# A nanobody against a Bacillales DUF3906 family protein

The nanobody covers a helix face and a neighboring strand edge on a DUF3906 family protein from Bacillales. This surface mixes hydrophobic side chains, acidic groups and exposed backbone.

Target sequence: MYLYRLEVECDKGKLVVITAAEDEEKAFSAVDEHVERHFLTMPDIREVTLLEKKRISPGTAYVIET

Starting nanobody: QVQLVESGGGLVQAGGSLRLSCVVSGSIFGYSWLGWYRQAPGKQRELVAAIMNSGTKFYVDSVKGRFTISKDNAKKTVYLQMNSLKPEDTADYFCNLYNEYDDEGDVWGQGTQVTVSS

Computed backbone of the complex, before any changes:
């Protein structure tokens, strides 16, 4: 089980998606599902980049500056 | 039955380019994506790039800007254009067809070896 950090480029701009998944394929599938749910309309997702992957254990986290 | 056949691997010097091809035979309707994976000796297989049925492209950060995935639906072929190759890109490269609605719906090719000399 890994914690993935993904950058998503779509017609709504750039998004960061963080998801727990067993592998990259499942992480990708989670992106499609949750990005579709996030907007009132389905955005045109152009590209996804895997930025980071960490094995999940107690205390696993990403720090995101806003 | 779906089958995948990779080609285009070989020996190339660092900084060089190769284009991998993956020919898909059989019925491919209903897949979620087609992707390229690689496995170096003693390492786990890792995803490199994928293209979804929608046309959305995926890359791992280490190849973004150097590798380009594309497909030709008329030829049932997926390509991986690999530019600015580095010795760390040396691996056996595998094509994969994935269907997210069927956890056992993975299809793999036999692989094509890419060797990048320094």
């Amino acid at each position: 089980m890994y914690l993935y950090r993904l950058e998503v480029e779509c017609d709504k701009g750039k998004l960061v998606v963080i998801t727990a998944a067993e592998d990259e394929e499942k992480a990708f599938s989670a992106v499609d599902e949750h990005v579709e749910r996030h907007f009132l309309t389905m955005p045109d997702i152009r590209e996804v980049t895997l930025l980071e992957k960490k094995r999940i254990s107690p205390g696993t986290a990403y720090v995101i500056e806003t | 039955q779906v089958q995948l056949v990779e080609s285009g691997g070989g020996l190339v010097q660092a900084g060089g380019s190769l284009r991998l091809s993956c020919v898909v035979s059989g019925s491919i309707f209903g897949y979620s994506w087609l992707g390229w994976y690689r496995q170096a000796p003693g390492k786990q297989r890792e995803l490199v790039a994928a293209i979804m049925n929608s046309g959305t492209k995926f890359y791992v950060d280490s190849v973004k800007g150097r590798f380009t995935i594309s497909k030709d639906n008329a030829k049932k072929t997926v390509y991986l254009q690999m530019n600015s190759l580095k010795p760390e890109d040396t691996a056996d490269y595998f094509c994969n067809l994935y269907n997210e609605y069927d956890d056992e719906g993975d299809v793999w090719g036999q692989g094509t070896q890419v060797t990048v000399s320094s």

Numbering runs sequentially along each chain rather than following an antibody scheme. Every structure and change in binding here is computed, not measured.

Initially, binder residues 57 to 61 pair backbones with the target strand at Arg46, Val48 and Leu50. Binder Trp33, Leu47, Met52 and Phe58 surround target Phe28, while binder Tyr37 and Tyr98 meet target Glu25. A script picks the swaps, and each variant is built on and compared with the incumbent, the best design so far.

## M52K, K57L, D103T

Together, M52K, K57L and D103T are predicted to be strongly favorable for binding. Like the methionine, binder Lys52 in CDR2 packs on target Phe28, but it adds a hydrogen bond to that residue's backbone and a salt bridge to target Asp32. Binder Trp33 gains a hydrogen bond to target Ser29, and binder Ala50 now touches target Phe28.

Binder position 57 keeps its backbone pairing, and 103 has no steady contact. The new charge pair is a plausible but unisolated cause. This variant becomes the incumbent.

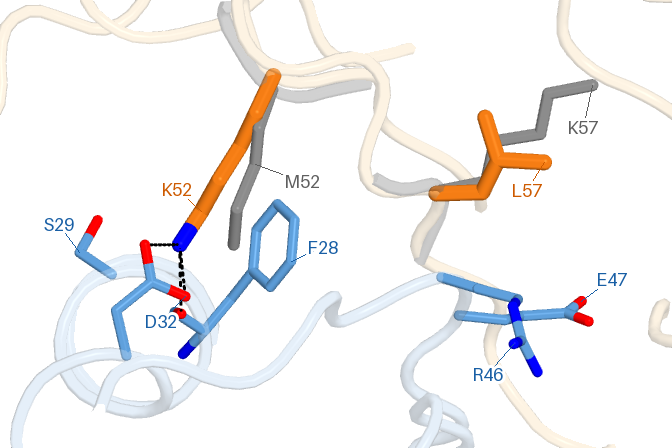
K57L and M52K near target Phe28, Asp32 and Arg46, with old side chains gray, new ones orange and target residues blue. Dashes in these pictures mark polar contacts in a single prediction; the text follows the consensus of the predictions, so the two can differ.

## A50E, T56Y, Y59H

With A50E, T56Y and Y59H, the complex is expected to form much less readily. No reliable pose emerges. Glutamate puts a charge where binder Ala50 meets the ring of target Phe28, and tyrosine may be too bulky to copy binder Thr56's hydrogen bond to the target Ile45 backbone.

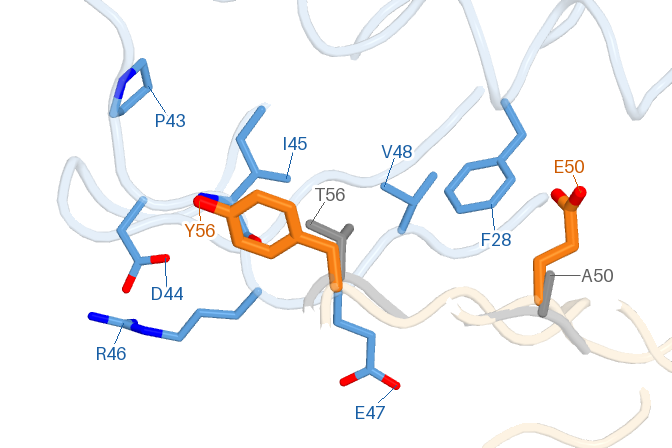
T56Y and A50E laid onto the earlier pose, near target Phe28 and Ile45.

## T56I, F58Y, E100L

In this model, T56I, F58Y and E100L appear to leave the nanobody worse at binding. Binder Ile56 still packs on target Ile45 but lacks the hydroxyl to bond with its backbone. Binder Tyr58 hydrogen-bonds to target Asp32 and loses target Leu50, while binder Leu100 only grazes target Ser29. Binder Trp33 also loses target Phe28 and Ser29, suggesting a looser fit on the helix.

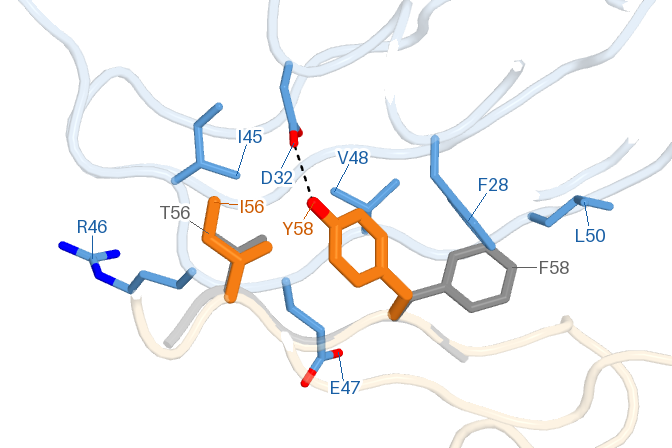
F58Y and T56I near target Phe28, Asp32 and Ile45.

## A50S, G55R, L57V

A50S, G55R and L57V are predicted to be strongly unfavorable, and the binding mode is unresolved. Binder Gly55 lies just beside target Arg46, so an arginine there could bring repulsion. Serine also adds polarity next to target Phe28.

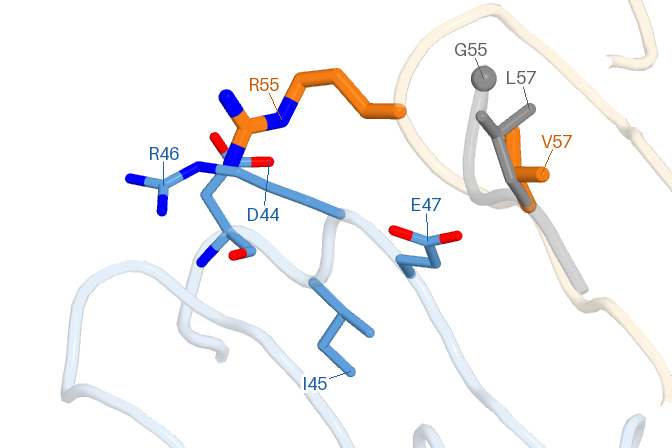
L57V and G55R overlaid on the earlier pose, near target Ile45 and Arg46.

## F58L, Y59R, E100Y

If the binder takes F58L, Y59R and E100Y, its modelled complex forms less readily. Binder Arg59 keeps the strand pairing and trades packing on target Glu47 for a salt bridge. Binder Tyr100 reaches target Lys26 as well as Ser29, while binder Leu58 gives up target Leu50. The hydrogen bonds from binder Trp33 and Lys52 to the helix disappear, so a new charge pair alone does not ensure a gain.

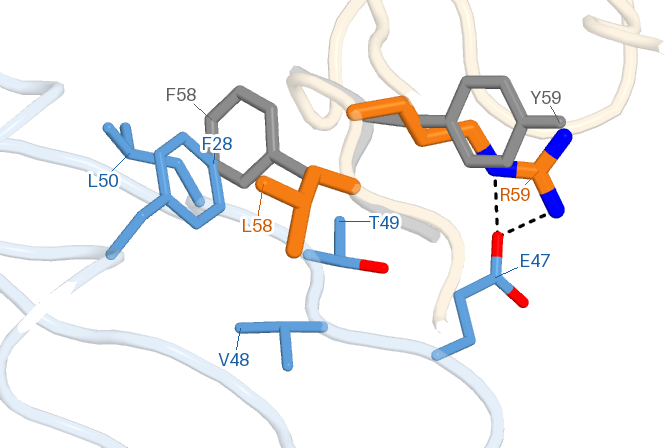
Y59R and F58L near target Phe28, Glu47 and Leu50.

## G55Y, L57Y, Y59G, E100D

G55Y, L57Y, Y59G and E100D appear to leave the modelled nanobody a far poorer binder, with no dependable placement. Glycine at binder position 59 removes the ring that rests on target Glu47, and its flexibility may loosen the paired strand.

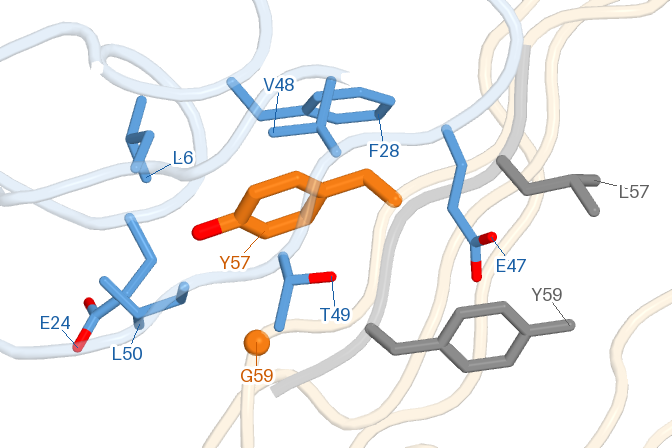
L57Y and Y59G laid onto the earlier pose, near target Glu47, Val48 and Leu50.

## K52L, L57F, Y59S, Y98N

The combination of K52L, L57F, Y59S and Y98N is computed to be very unfavorable. The pose is uncertain, but leucine cannot reproduce binder Lys52's salt bridge to target Asp32. The tyrosine swaps also remove rings that cover target Glu47 and Glu25.

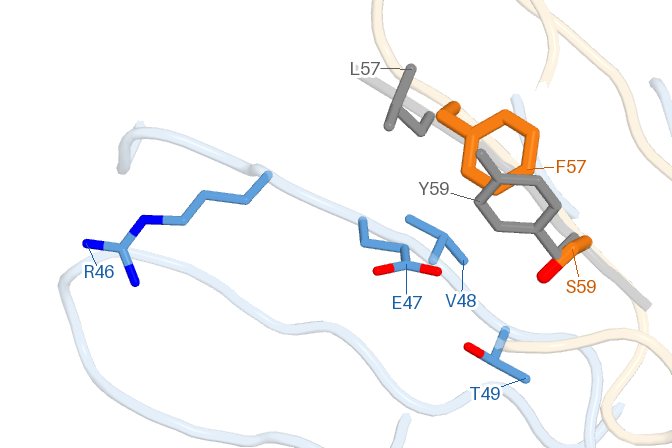
Y59S and L57F near target Arg46, Glu47 and Val48.

## W33Y, A50L, T56S, L57I

With W33Y, A50L, T56S and L57I, the complex is predicted to form far less readily. No trustworthy structure shows why. Binder positions 33 and 50 both touch target Phe28, so shrinking one and enlarging the other may spoil the fit.

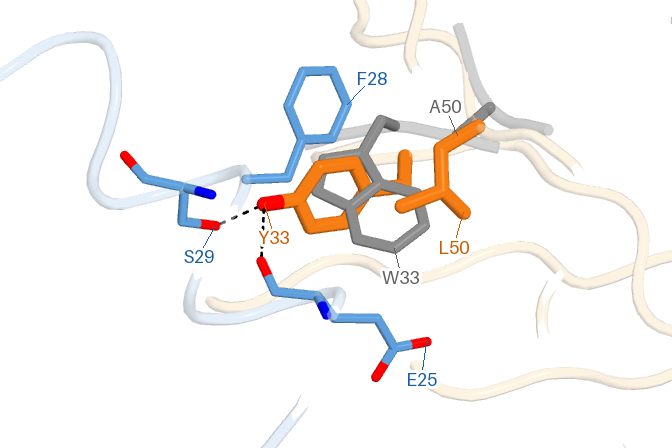
W33Y and A50L near target Glu25, Phe28 and Ser29.

## L57F, Y98N, E100D

In this model, L57F, Y98N and E100D appear to weaken binding greatly. Binder Phe57 retains the backbone pairing, and binder Asp100 hydrogen-bonds to target Ser29. In CDR3, Asn98 only brushes target Glu25, where the tyrosine packed. That lost cover may contribute, though the contact changes look modest for so large a drop.

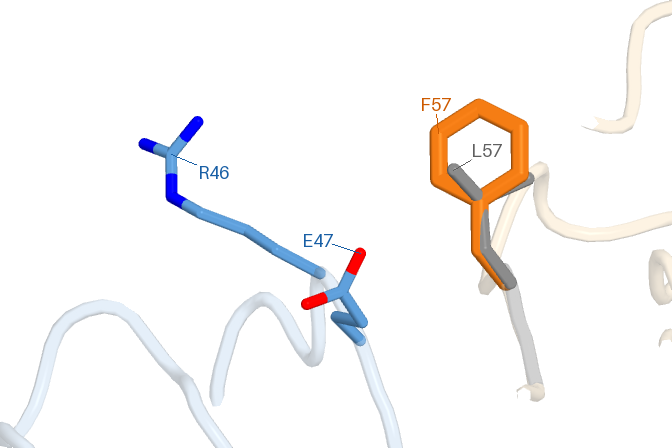
L57F beside target Arg46 and Glu47.

## F58M, Y59D, Y98R, E100D

F58M, Y59D, Y98R and E100D are expected to be highly unfavorable, and the nanobody finds no convincing position. The swaps strip aromatic rings from the interface, and binder Asp59 would face the like charge of target Glu47.

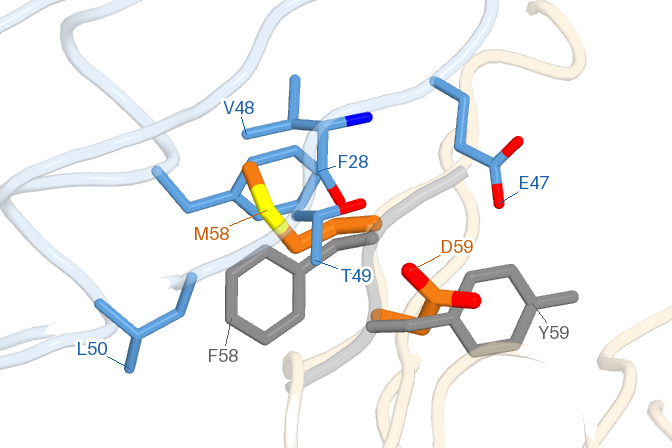
F58M and Y59D overlaid on the earlier pose, near target Phe28 and Glu47.

## G55M, T56E, Y59I, Y98F

If the binder undergoes G55M, T56E, Y59I and Y98F, it is predicted to associate much less readily. Its placement is unclear. Glutamate at binder position 56 cannot donate a side-chain hydrogen bond as threonine can, and would put charge against target Ile45.

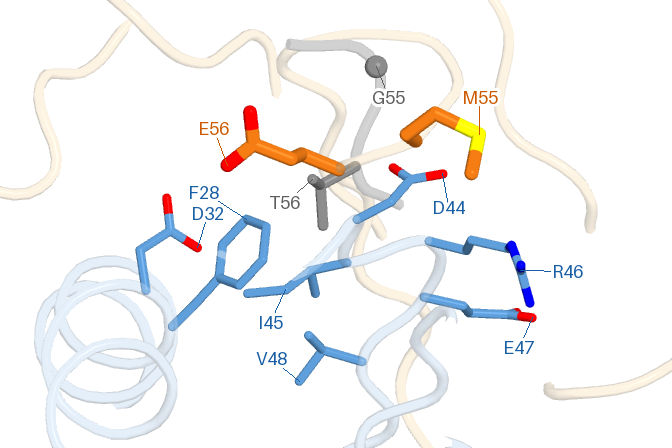
T56E and G55M laid onto the earlier pose, near target Asp44, Ile45 and Arg46.

## L57M, Y59H, Y98G, E100D

L57M, Y59H, Y98G and E100D appear to leave modelled binding far weaker. The strand pairing survives, with binder His59 hydrogen-bonding to target Glu47 and binder Asp100 to target Ser29. However, binder Gly98 loses target Glu25, which binder Thr103 and Asp106 now approach. The acid pair probably repels, and binder Trp33 and Lys52 also lose their hydrogen bonds to the helix.

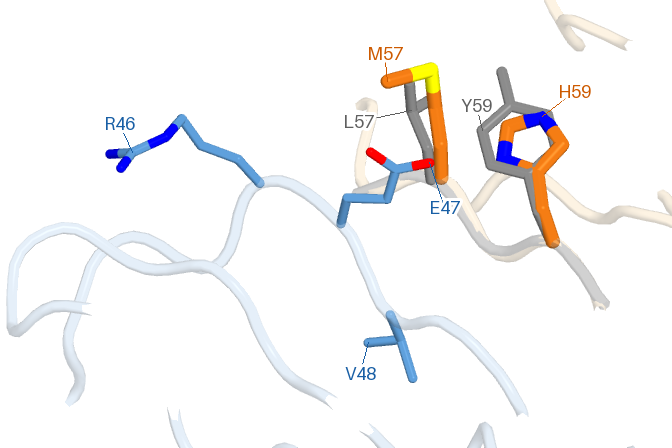
Y59H and L57M near target Arg46, Glu47 and Val48.

## W33G, T56P, L57I, Y98H

W33G, T56P, L57I and Y98H are predicted to be sharply unfavorable, with no settled pose. Glycine deletes the binder's broad indole surface against target Glu25 and Phe28, and proline may distort the start of its pairing strand.

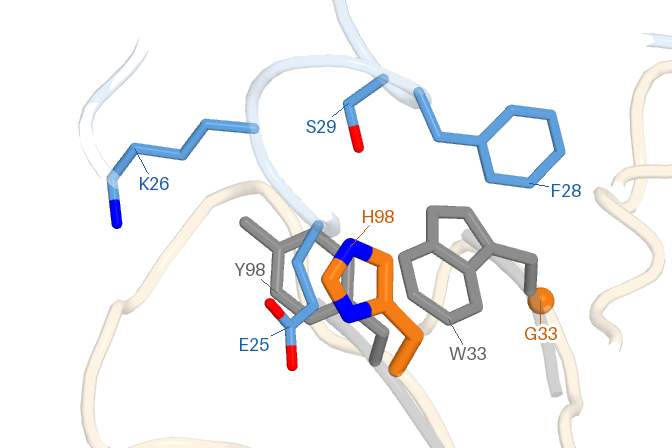
Y98H and W33G overlaid on the earlier pose, near target Glu25 and Phe28.

## W33F, F58Y, Y98D, E100S

With W33F, F58Y, Y98D and E100S, the computed complex forms less readily. Binder Phe33 and Tyr58 preserve the aromatic packing, although phenylalanine cannot hydrogen-bond to target Ser29. Binder Asp98 bonds to that serine instead of covering target Glu25, and binder Ser100 makes no lasting contact. The retained rings around target Phe28 may limit the damage.

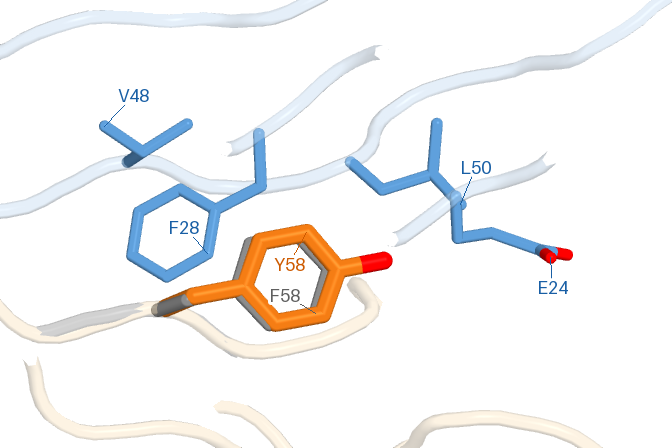
F58Y near target Phe28, Val48 and Leu50.

## T56V, F58Y, Y98Q

In this model, T56V, F58Y and Y98Q appear to impair binding severely, and the pose is unreliable. Valine matches binder Thr56's shape but lacks its hydroxyl for the target Ile45 backbone. Glutamine removes the ring over target Glu25, so either loss could matter.

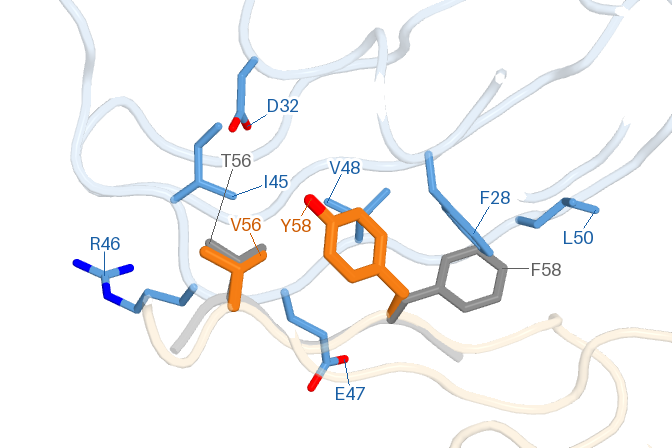
F58Y and T56V near target Phe28, Ile45 and Val48.

## I28T, L34T, L57K, F58L

I28T, L34T, L57K and F58L are predicted to be favorable for binding. Neither CDR1 position touches the target steadily, before or after. The restored binder Lys57 keeps the backbone pairing, and binder Leu58 packs on target Phe28 and Val48 but not Leu50.

At target Phe28, binder Leu47 gains contact, binder Ala50 loses it, and binder Lys52 drops its backbone hydrogen bond. Binder Trp33 releases target Ser29. The same shifts accompany F58L in the earlier, weaker variant, so contacts do not explain the gain. This variant becomes the incumbent.

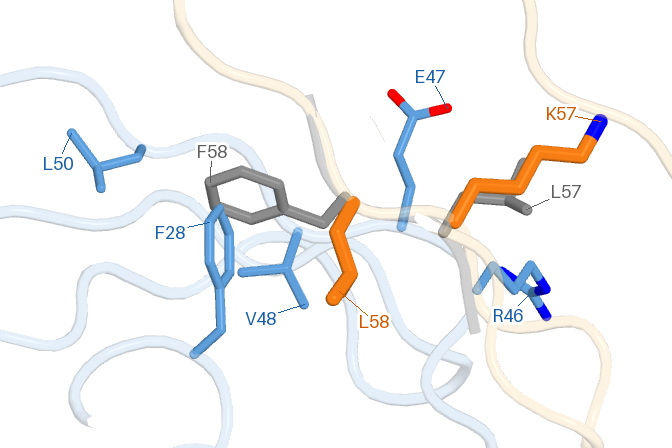
L57K and F58L near target Phe28, Arg46 and Val48.

## K52Q, G55E, Y59K, Y98A

If the binder undergoes K52Q, G55E, Y59K and Y98A, its complex is expected to form far less readily. No clear pose results. Neutral glutamine forfeits the salt bridge to target Asp32, and alanine is probably too short to cover target Glu25.

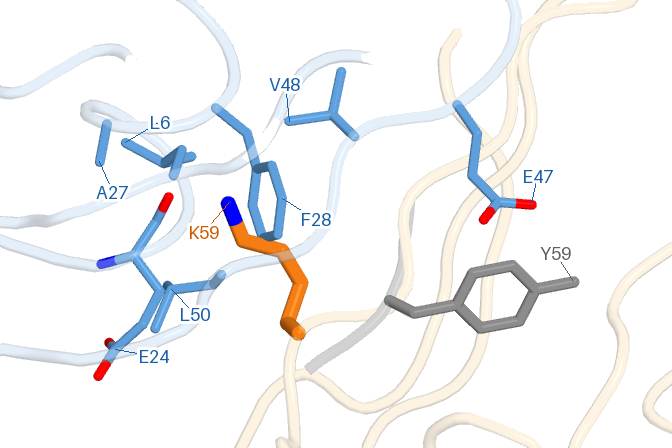
Y59K laid onto the earlier pose, near target Glu47, Val48 and Leu50.

## S32N, K57L, G105N

S32N, K57L and G105N appear to leave the modelled nanobody worse at binding. Binder positions 32 and 105 stay without steady contacts, and Leu57 pairs with target Arg46 and Val48 just as lysine does. The contacts offer no explanation, though the result hints that K57L did not drive the first variant's gain.

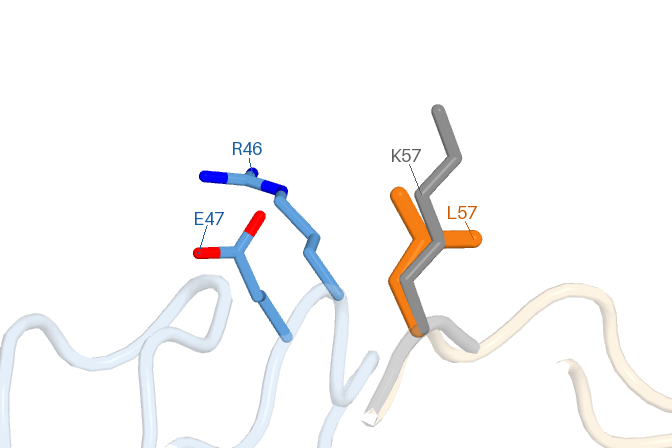
K57L beside target Arg46 and Glu47.

## T56E, L58R, Y98R, E100V

T56E, L58R, Y98R and E100V are computed to be strongly unfavorable, without a credible pose. Binder Arg58 would push charge into the hydrophobic patch at target Phe28 and Val48. Thr56's hydroxyl and Tyr98's ring are also gone from the binder.

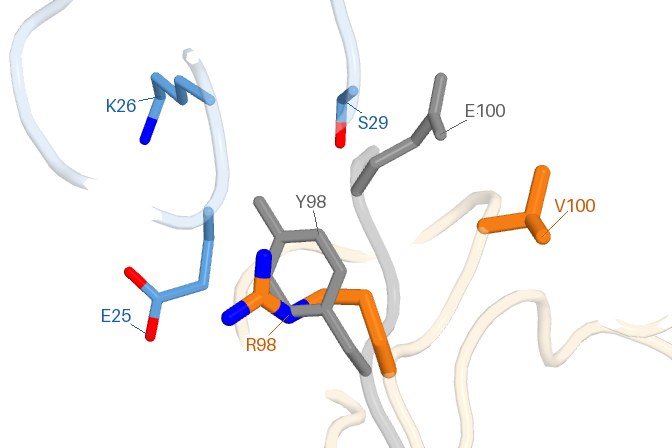
Y98R and E100V overlaid on the earlier pose, near target Glu25, Lys26 and Ser29.

## The resulting design

The best design carries I28T, L34T, M52K, F58L and D103T, with Lys57 as at the start. It is predicted to bind far better than the starting nanobody, and its interface is modelled with confidence.

Final nanobody: QVQLVESGGGLVQAGGSLRLSCVVSGSTFGYSWTGWYRQAPGKQRELVAAIKNSGTKLYVDSVKGRFTISKDNAKKTVYLQMNSLKPEDTADYFCNLYNEYDTEGDVWGQGTQVTVSS

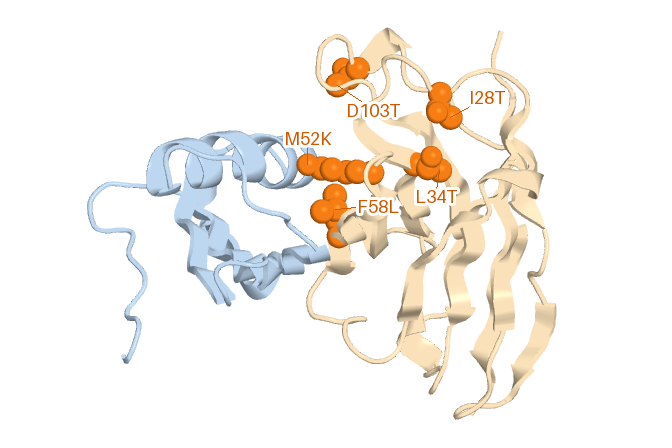
The whole final complex, with the target pale blue, the binder pale orange and side chains that differ from the start as orange spheres.

## What this target wants

No swap is tested alone, so these preferences are inferences. The predictions favor a binder strand that pairs through residues 57, 59 and 61 with target Arg46, Val48 and Leu50. Binder Thr56 offers a small hydroxyl to the target Ile45 backbone, and Tyr59 lays a ring on target Glu47. Position 57 works through its backbone, with lysine in the best design.

On the helix, they favor hydrophobic binder residues around target Phe28: Trp33, Leu47 and leucine or phenylalanine at 58. Binder Lys52 supplies a positive charge for target Asp32, and Tyr98 covers target Glu25. In the framework, which is never varied, Tyr37 hydrogen-bonds to target Glu25 and Lys64 pairs with target Glu9 and Glu47.

The predictions argue against charge at binder positions 50 and 58, bulk at 55, an acid facing target Glu47, and replacing binder Trp33, Lys52, Thr56, Tyr59 or Tyr98.